Design review of a minibinder against a spirochete cytoskeletal protein

The surface covered by the binder was a run of beta strands and loops near the amino-terminal end of the target, a polymer-forming cytoskeletal protein from an uncultured spirochete. It mixed exposed backbone with hydrophobic, polar and basic side chains. All structures and effects on binding described here were computed, and none was measured.

Target sequence: MKVLSFEPPEPFATQIGQSVILNGKLRSNLPLSLRCTLRGSIEGTFVRIERSAHIEANSCTVQNAVIAGCFTGRIKAVDSLVFLPSSHISADIYTARLQIIEGATFEGGIEMPGFSATDDVTGTSH

Starting binder, 65 residues: MPKYKKEILVVVRDGYTHIIFKFPEDENGRFLEVEAIIPAIDDKKELKRTVEKLLSGIKPNFPQN

At the start, the binder's third strand paired with the target through backbone hydrogen bonds from binder E33, E35 and I37 to target R27, K25 and N23. Binder G57, at the end of the helix, and the loop after it ran along target F12 to G17. All mutations below were in the binder, and each step was made on, and compared with, the best design so far.

The first step, F31L/L32K/A36G, was predicted to bind far worse, and no reliable complex emerged. All were third-strand positions: F31 had rested against target R27, S28 and N29, binder L32 against target T14 and S28, and A36 had grazed target L22. Losing the ring, charging a nonpolar site or loosening the strand with glycine could each have contributed.

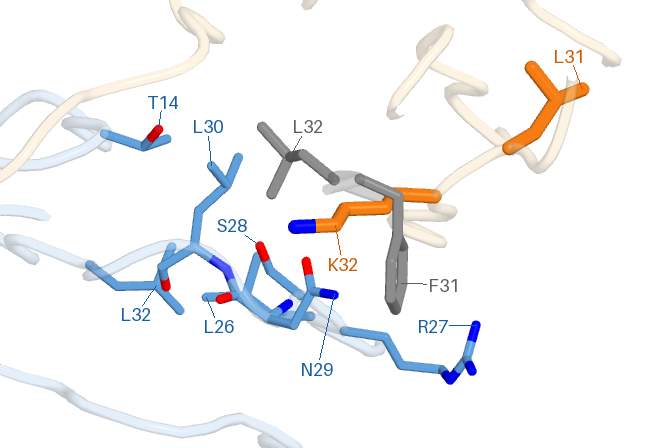
L32K and F31L laid onto the earlier pose near target T14 and L26 to L30, with old side chains gray, new ones orange and target residues blue. Only one of the repeated predictions is pictured each time, with dashes for its possible hydrogen bonds; the discussion ignores those that don't recur across predictions.

With L32F/E33M/K59M, predicted affinity fell sharply, and the binder could not be placed with confidence. Methionine could not keep the salt bridge from E33 to target R27, while phenylalanine may have crowded the space beside target T14 and S28. Loop residue K59 had bonded to target Q15 through its backbone, which methionine could in principle also do.

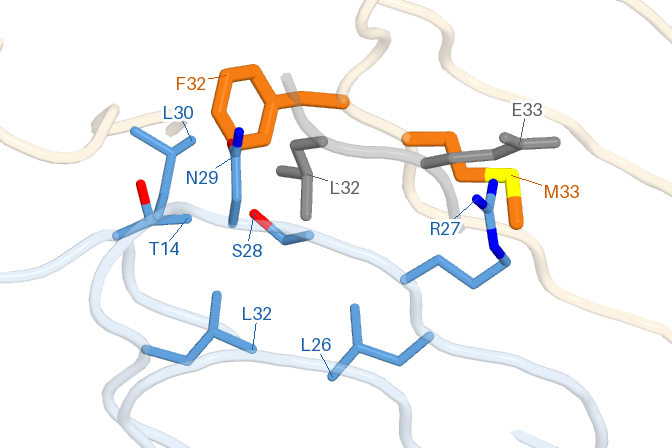
E33M and L32F laid onto the earlier pose near target T14, R27 and S28.

R30H/L32F/E33Y came out behind in the prediction. The binder shifted: Y33 took the place of F31 against target R27 to N29, and binder E35 inherited the backbone pairing and salt bridge with R27. F32 now met target L30, which H30 had left. The strand appeared to have slipped by two residues, presenting another aromatic and acidic pair to the same site.

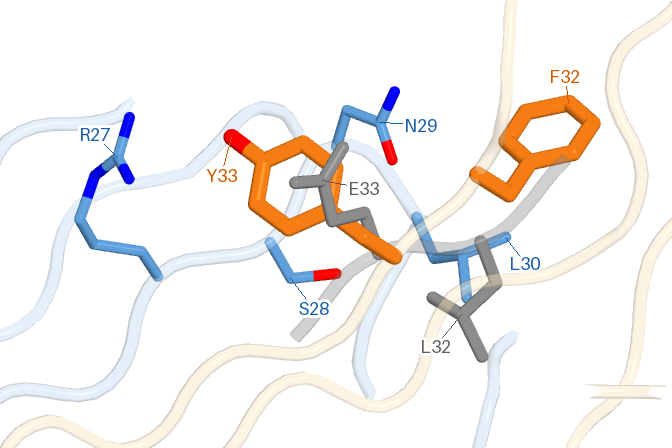
E33Y and L32F near target R27 to L30, with the old binder laid onto the new pose.

The predicted effect of A36E/I37V/P60Q was strongly negative, leaving no dependable pose. A36 had sat close to target L22, a hydrophobic neighbor probably ill suited to glutamate. I37 had paired with target N23 and touched G24, and loop residue P60 had only brushed target T14. The mutations could not be judged separately.

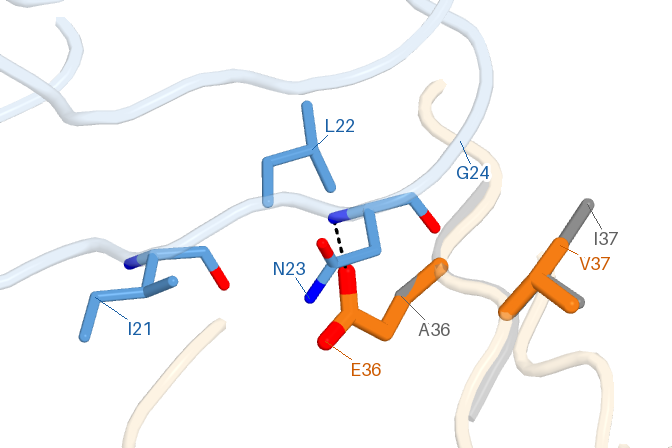
A36E and I37V beside target I21 to G24.

E33D/I37M/P60A was inferior by the score. The shorter D33 retained both the backbone bond and the salt bridge to target R27, and A60 stayed marginal to target T14. M37 still paired with target N23 but no longer touched G24, and binder L32 lost its contact with T14. Looser packing may have contributed.

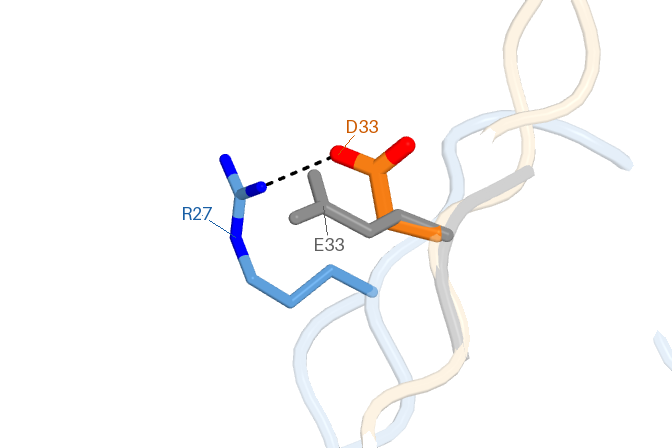
E33D beside target R27.

Predicted affinity dropped steeply with R30M/L32Q/I37E, and the modelled placement became uncertain. R30 had leaned on target L30, binder L32 on target T14 and S28, and I37 on target G24. Replacing hydrophobic strand residues with polar ones may have weakened either these contacts or the binder's own fold.

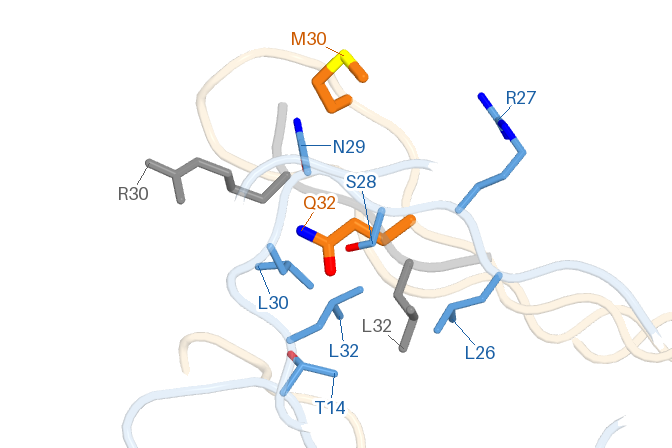
L32Q and R30M laid onto the earlier pose near target T14 and L26 to L30.

K22Y/R30W was predicted to bind better and became the best design so far. The broad tryptophan ring lay against target N29 as well as L30, and neighboring binder F31 gained a backbone pairing with N29, although binder L32 lost its contact with target T14. Y22, on the second strand, made no lasting target contact. Fuller coverage of the target loop was a plausible cause, but an indirect effect of Y22 remained possible.

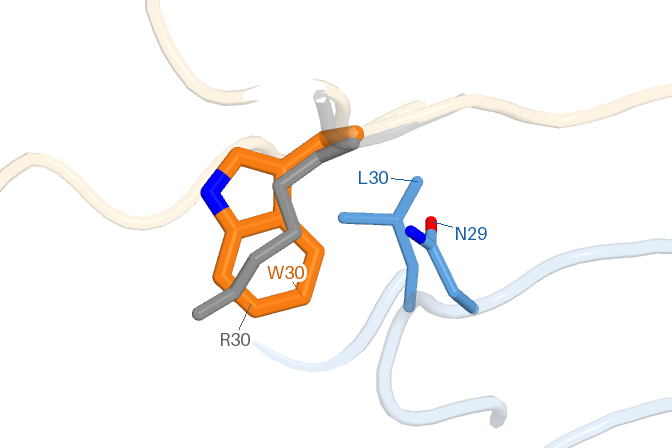
R30W beside target N29 and L30.

E33Y/A36V/F62Y came out far behind in the prediction. Tyrosine at 33 again met target R27 to N29 and gave up the salt bridge, while binder F31 lost its new pairing with N29. V36 made firmer contact with target L22, and Y62 in the loop kept the contact with target L30. Position 33 was thus the likeliest source of the loss.

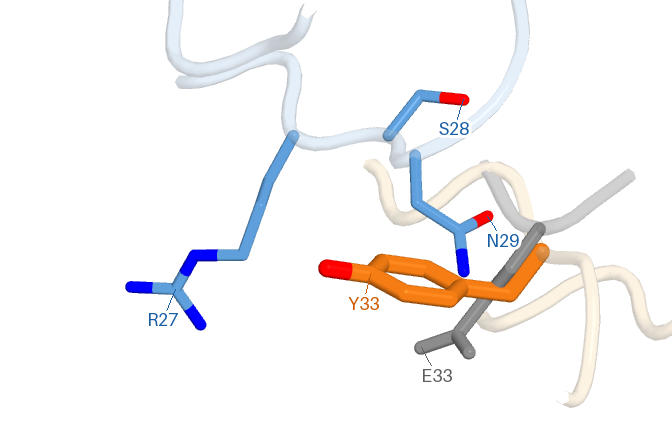
E33Y near target R27, S28 and N29, with the old binder laid onto the new pose.

In the loop after the helix, P60Q/N61I/P63W had a large negative predicted effect. N61 had hydrogen-bonded to target F12 and T14, whereas I61 paired with target A13 and lay against Q15. W63 gave up the proline's contact with target L30 and merely skimmed P11, and Q60 remained peripheral. Removing prolines along with a polar side chain probably reshaped the loop.

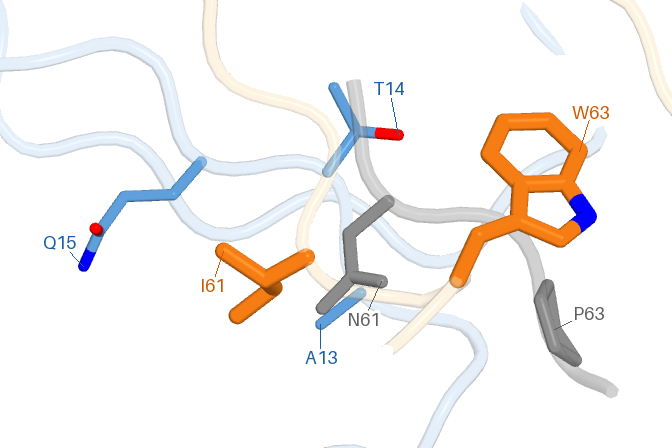
N61I and P63W near target A13, T14 and Q15, with the old binder laid onto the new pose.

E35T/K59R/F62W was predicted to bind worse. T35 and R59 preserved the backbone bonds to target K25 and Q15, T35 added packing against K25, and W62 still reached target L30. Binder F31 lost its pairing with target N29, and an acid was removed from beside the basic K25, but neither clearly accounted for the result.

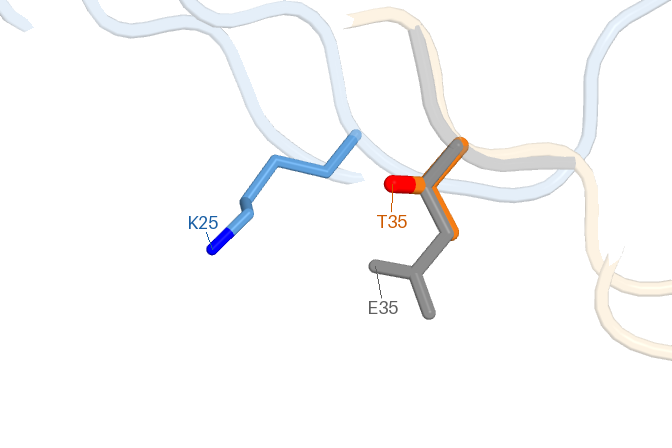
E35T beside target K25.

Predicted affinity rose with Y16D/F23Y/L54F, which was carried forward. On the helix, L54 had only grazed target V20 and I21; the larger F54 settled against V20 and L22, and binder A36 also made firmer contact with L22. D16, in a loop, and Y23, on the second strand, had no steady contact with the target. Better hydrophobic filling was the likeliest explanation, though it was not isolated. The gain came despite losing the pairing of binder F31 with target N29 and the contact of binder I37 with target G24.

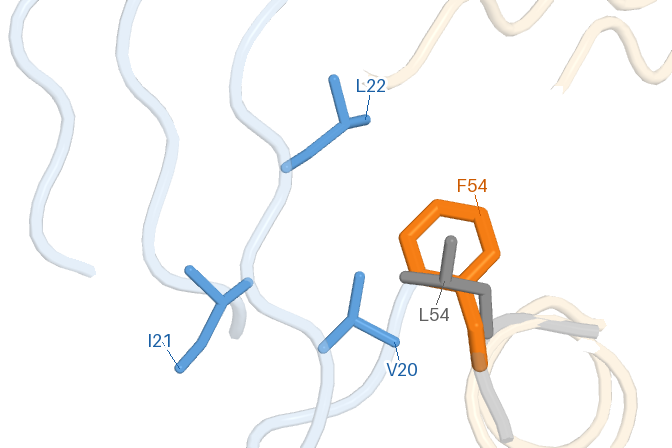
L54F beside target V20, I21 and L22.

G29A/W30F/A36G was far inferior by the score. A29 lost the backbone hydrogen bond that glycine had made to target N29, and G36 lost the contact with target L22. F30 covered the same target residues as tryptophan. This suggested that the strand benefited from glycine's conformational freedom at 29 and from a side chain at 36.

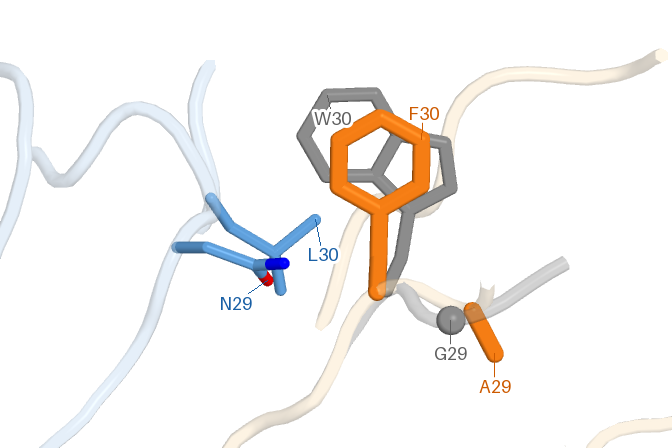
W30F and G29A beside target N29 and L30.

L32A/K59R/F62Y was predicted to bind much worse and gave no trustworthy complex. Binder L32 had lightly touched target T14 and the stretch around S28, so trimming it may have left a gap. The loop mutations were chemically mild, at positions that had bonded to target Q15 and rested on target L30, but their share was unknown.

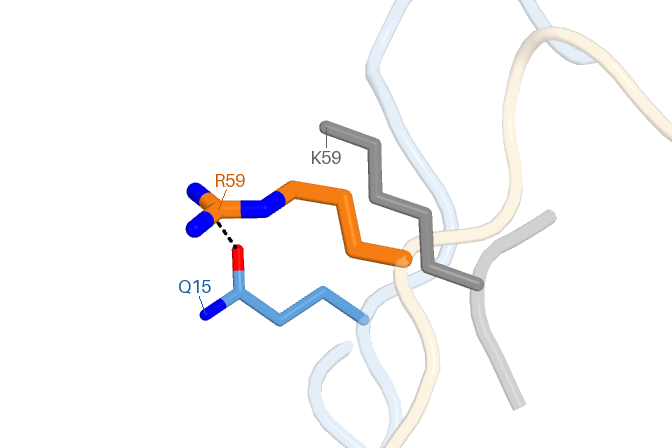
K59R beside target Q15.

M1G/W30K/P60V came out ahead in the prediction and became the best design so far. K30 kept the contact with target L30, presumably through its aliphatic stem, but no longer packed against N29. V60 brushed target L30 as well as T14, and the terminal G1 made no persistent contact. These small differences did not explain the gain, though they showed that position 30 did not need a ring.

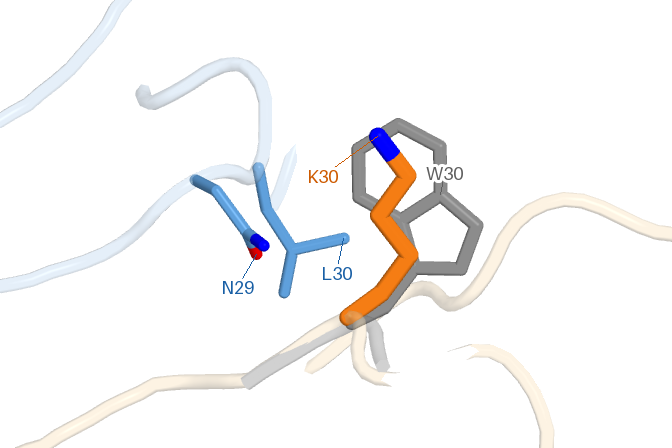
W30K beside target N29 and L30.

E33D/I37F left predicted affinity essentially unchanged and was not kept. D33 maintained the pairing, packing and salt bridge with target R27. F37 kept the backbone bond to target N23 and restored contact with G24, and binder L32 regained target T14. The extra packing brought no net benefit in this combination.

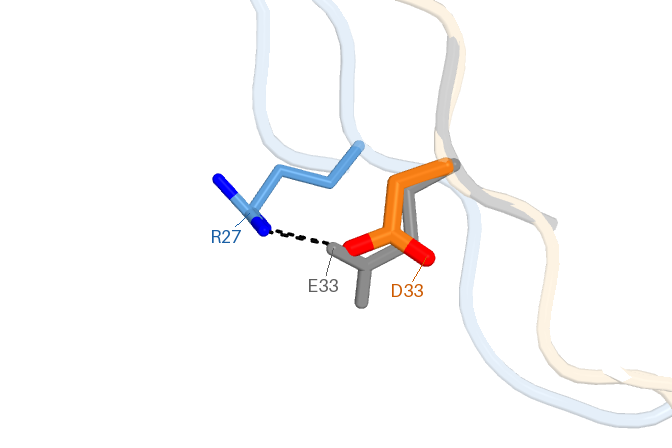
E33D beside target R27.

The predicted effect of G29F/K30R/E35D was strongly negative. Yet F29 still hydrogen-bonded to target N29, R30 kept the contact with target L30 and added a bond to the N29 backbone, and D35 remained paired with target K25. The contacts offered no explanation, although strain from replacing the glycine was a possibility.

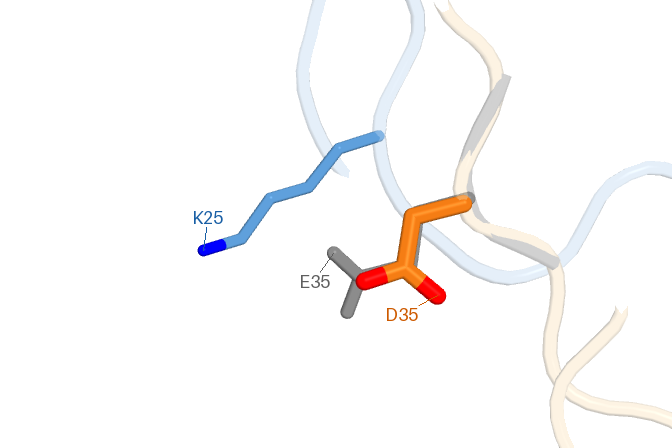
E35D beside target K25.

Predicted affinity fell with F31I/I37E/N61F. I31 kept a backbone bond to target S28 but traded the ring's broad contact with R27 to N29 for one with target L30. Binder G29 lost its bond to target N29, and binder K30 and F62 lost L30. Since E37 and F61 preserved their predecessors' contacts, the disturbance seemed to center on position 31.

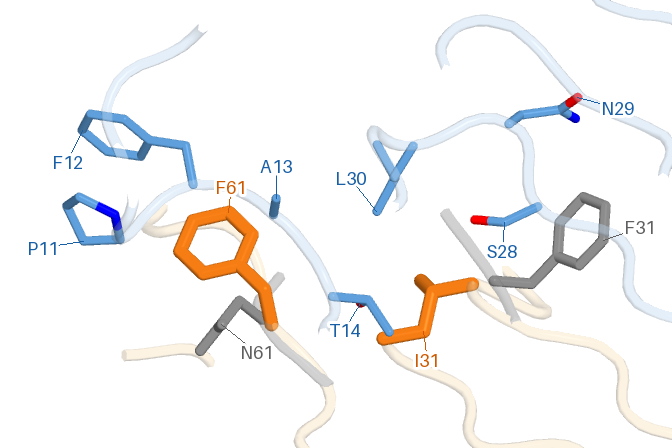
N61F and F31I near target P11 to T14 and S28 to L30.

F31L/E33D/F62K was predicted to bind far worse. The pose moved, with L31 and D33 both meeting target L30, D33 hydrogen-bonding to target T14 and S28, and binder E35 taking over the pairing with target R27. K62 lost touch with the target, and binder V34 left target L22. Since D33 had stayed in place in other variants, removal of the aromatic rings more likely allowed the slip.

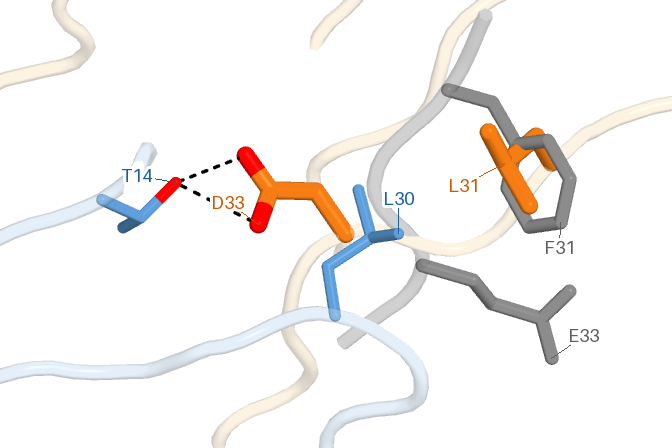
E33D and F31L near target T14 and L30, with the old binder laid onto the new pose.

E33D/I58F came out well behind in the prediction. D33 kept its backbone bond and salt bridge to target R27 but packed against it less. Just past the helix, F58 pressed on target I16 and V20, which isoleucine had touched only lightly. E33D had also appeared in a neutral step, so crowding by F58 was the stronger suspect, despite its added contact.

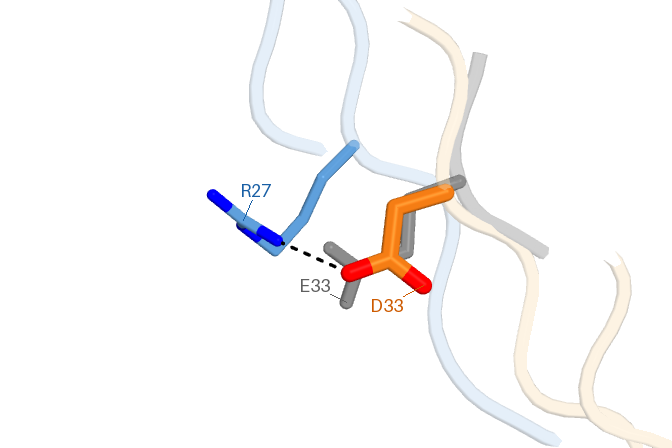
E33D beside target R27.

The best design overall carried M1G/Y16D/K22Y/F23Y/R30K/L54F/P60V. It was predicted to bind far better than the starting design, and its interface was modelled with confidence.

Final binder: GPKYKKEILVVVRDGDTHIIFYYPEDENGKFLEVEAIIPAIDDKKELKRTVEKFLSGIKVNFPQN

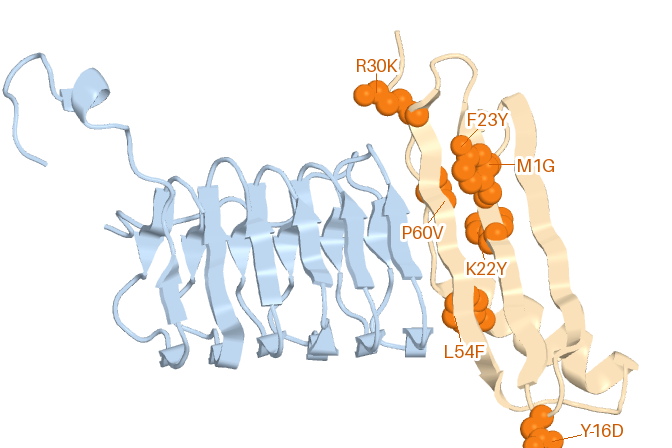
The whole final complex, with the target pale blue, the binder pale orange and side chains that differ from the start shown as orange spheres.

Taken together, the predictions favored a binder strand held in register along target N23, K25 and R27, with binder G57, K59 and N61 making backbone bonds to target G17, Q15 and T14. On that strand they favored glycine at 29, phenylalanine at 31 against target R27 to N29, leucine at 32, and an acid at 33 to meet R27. They also favored hydrophobic cover for target V20 and L22, supplied by binder F54, V34 and A36, and for target L30, supplied by binder F62 and the stem of K30. Binder positions 30 and 37 appeared to accept more than one kind of side chain.

The predictions disfavored variants that replaced G29, F31, L32 or F62, removed the charge at 33, put glycine or glutamate at 36, enlarged I58, or rebuilt the loop around N61. Because mutations always came in groups, each of these preferences remained an inference, and added contact alone was an unreliable guide to predicted affinity.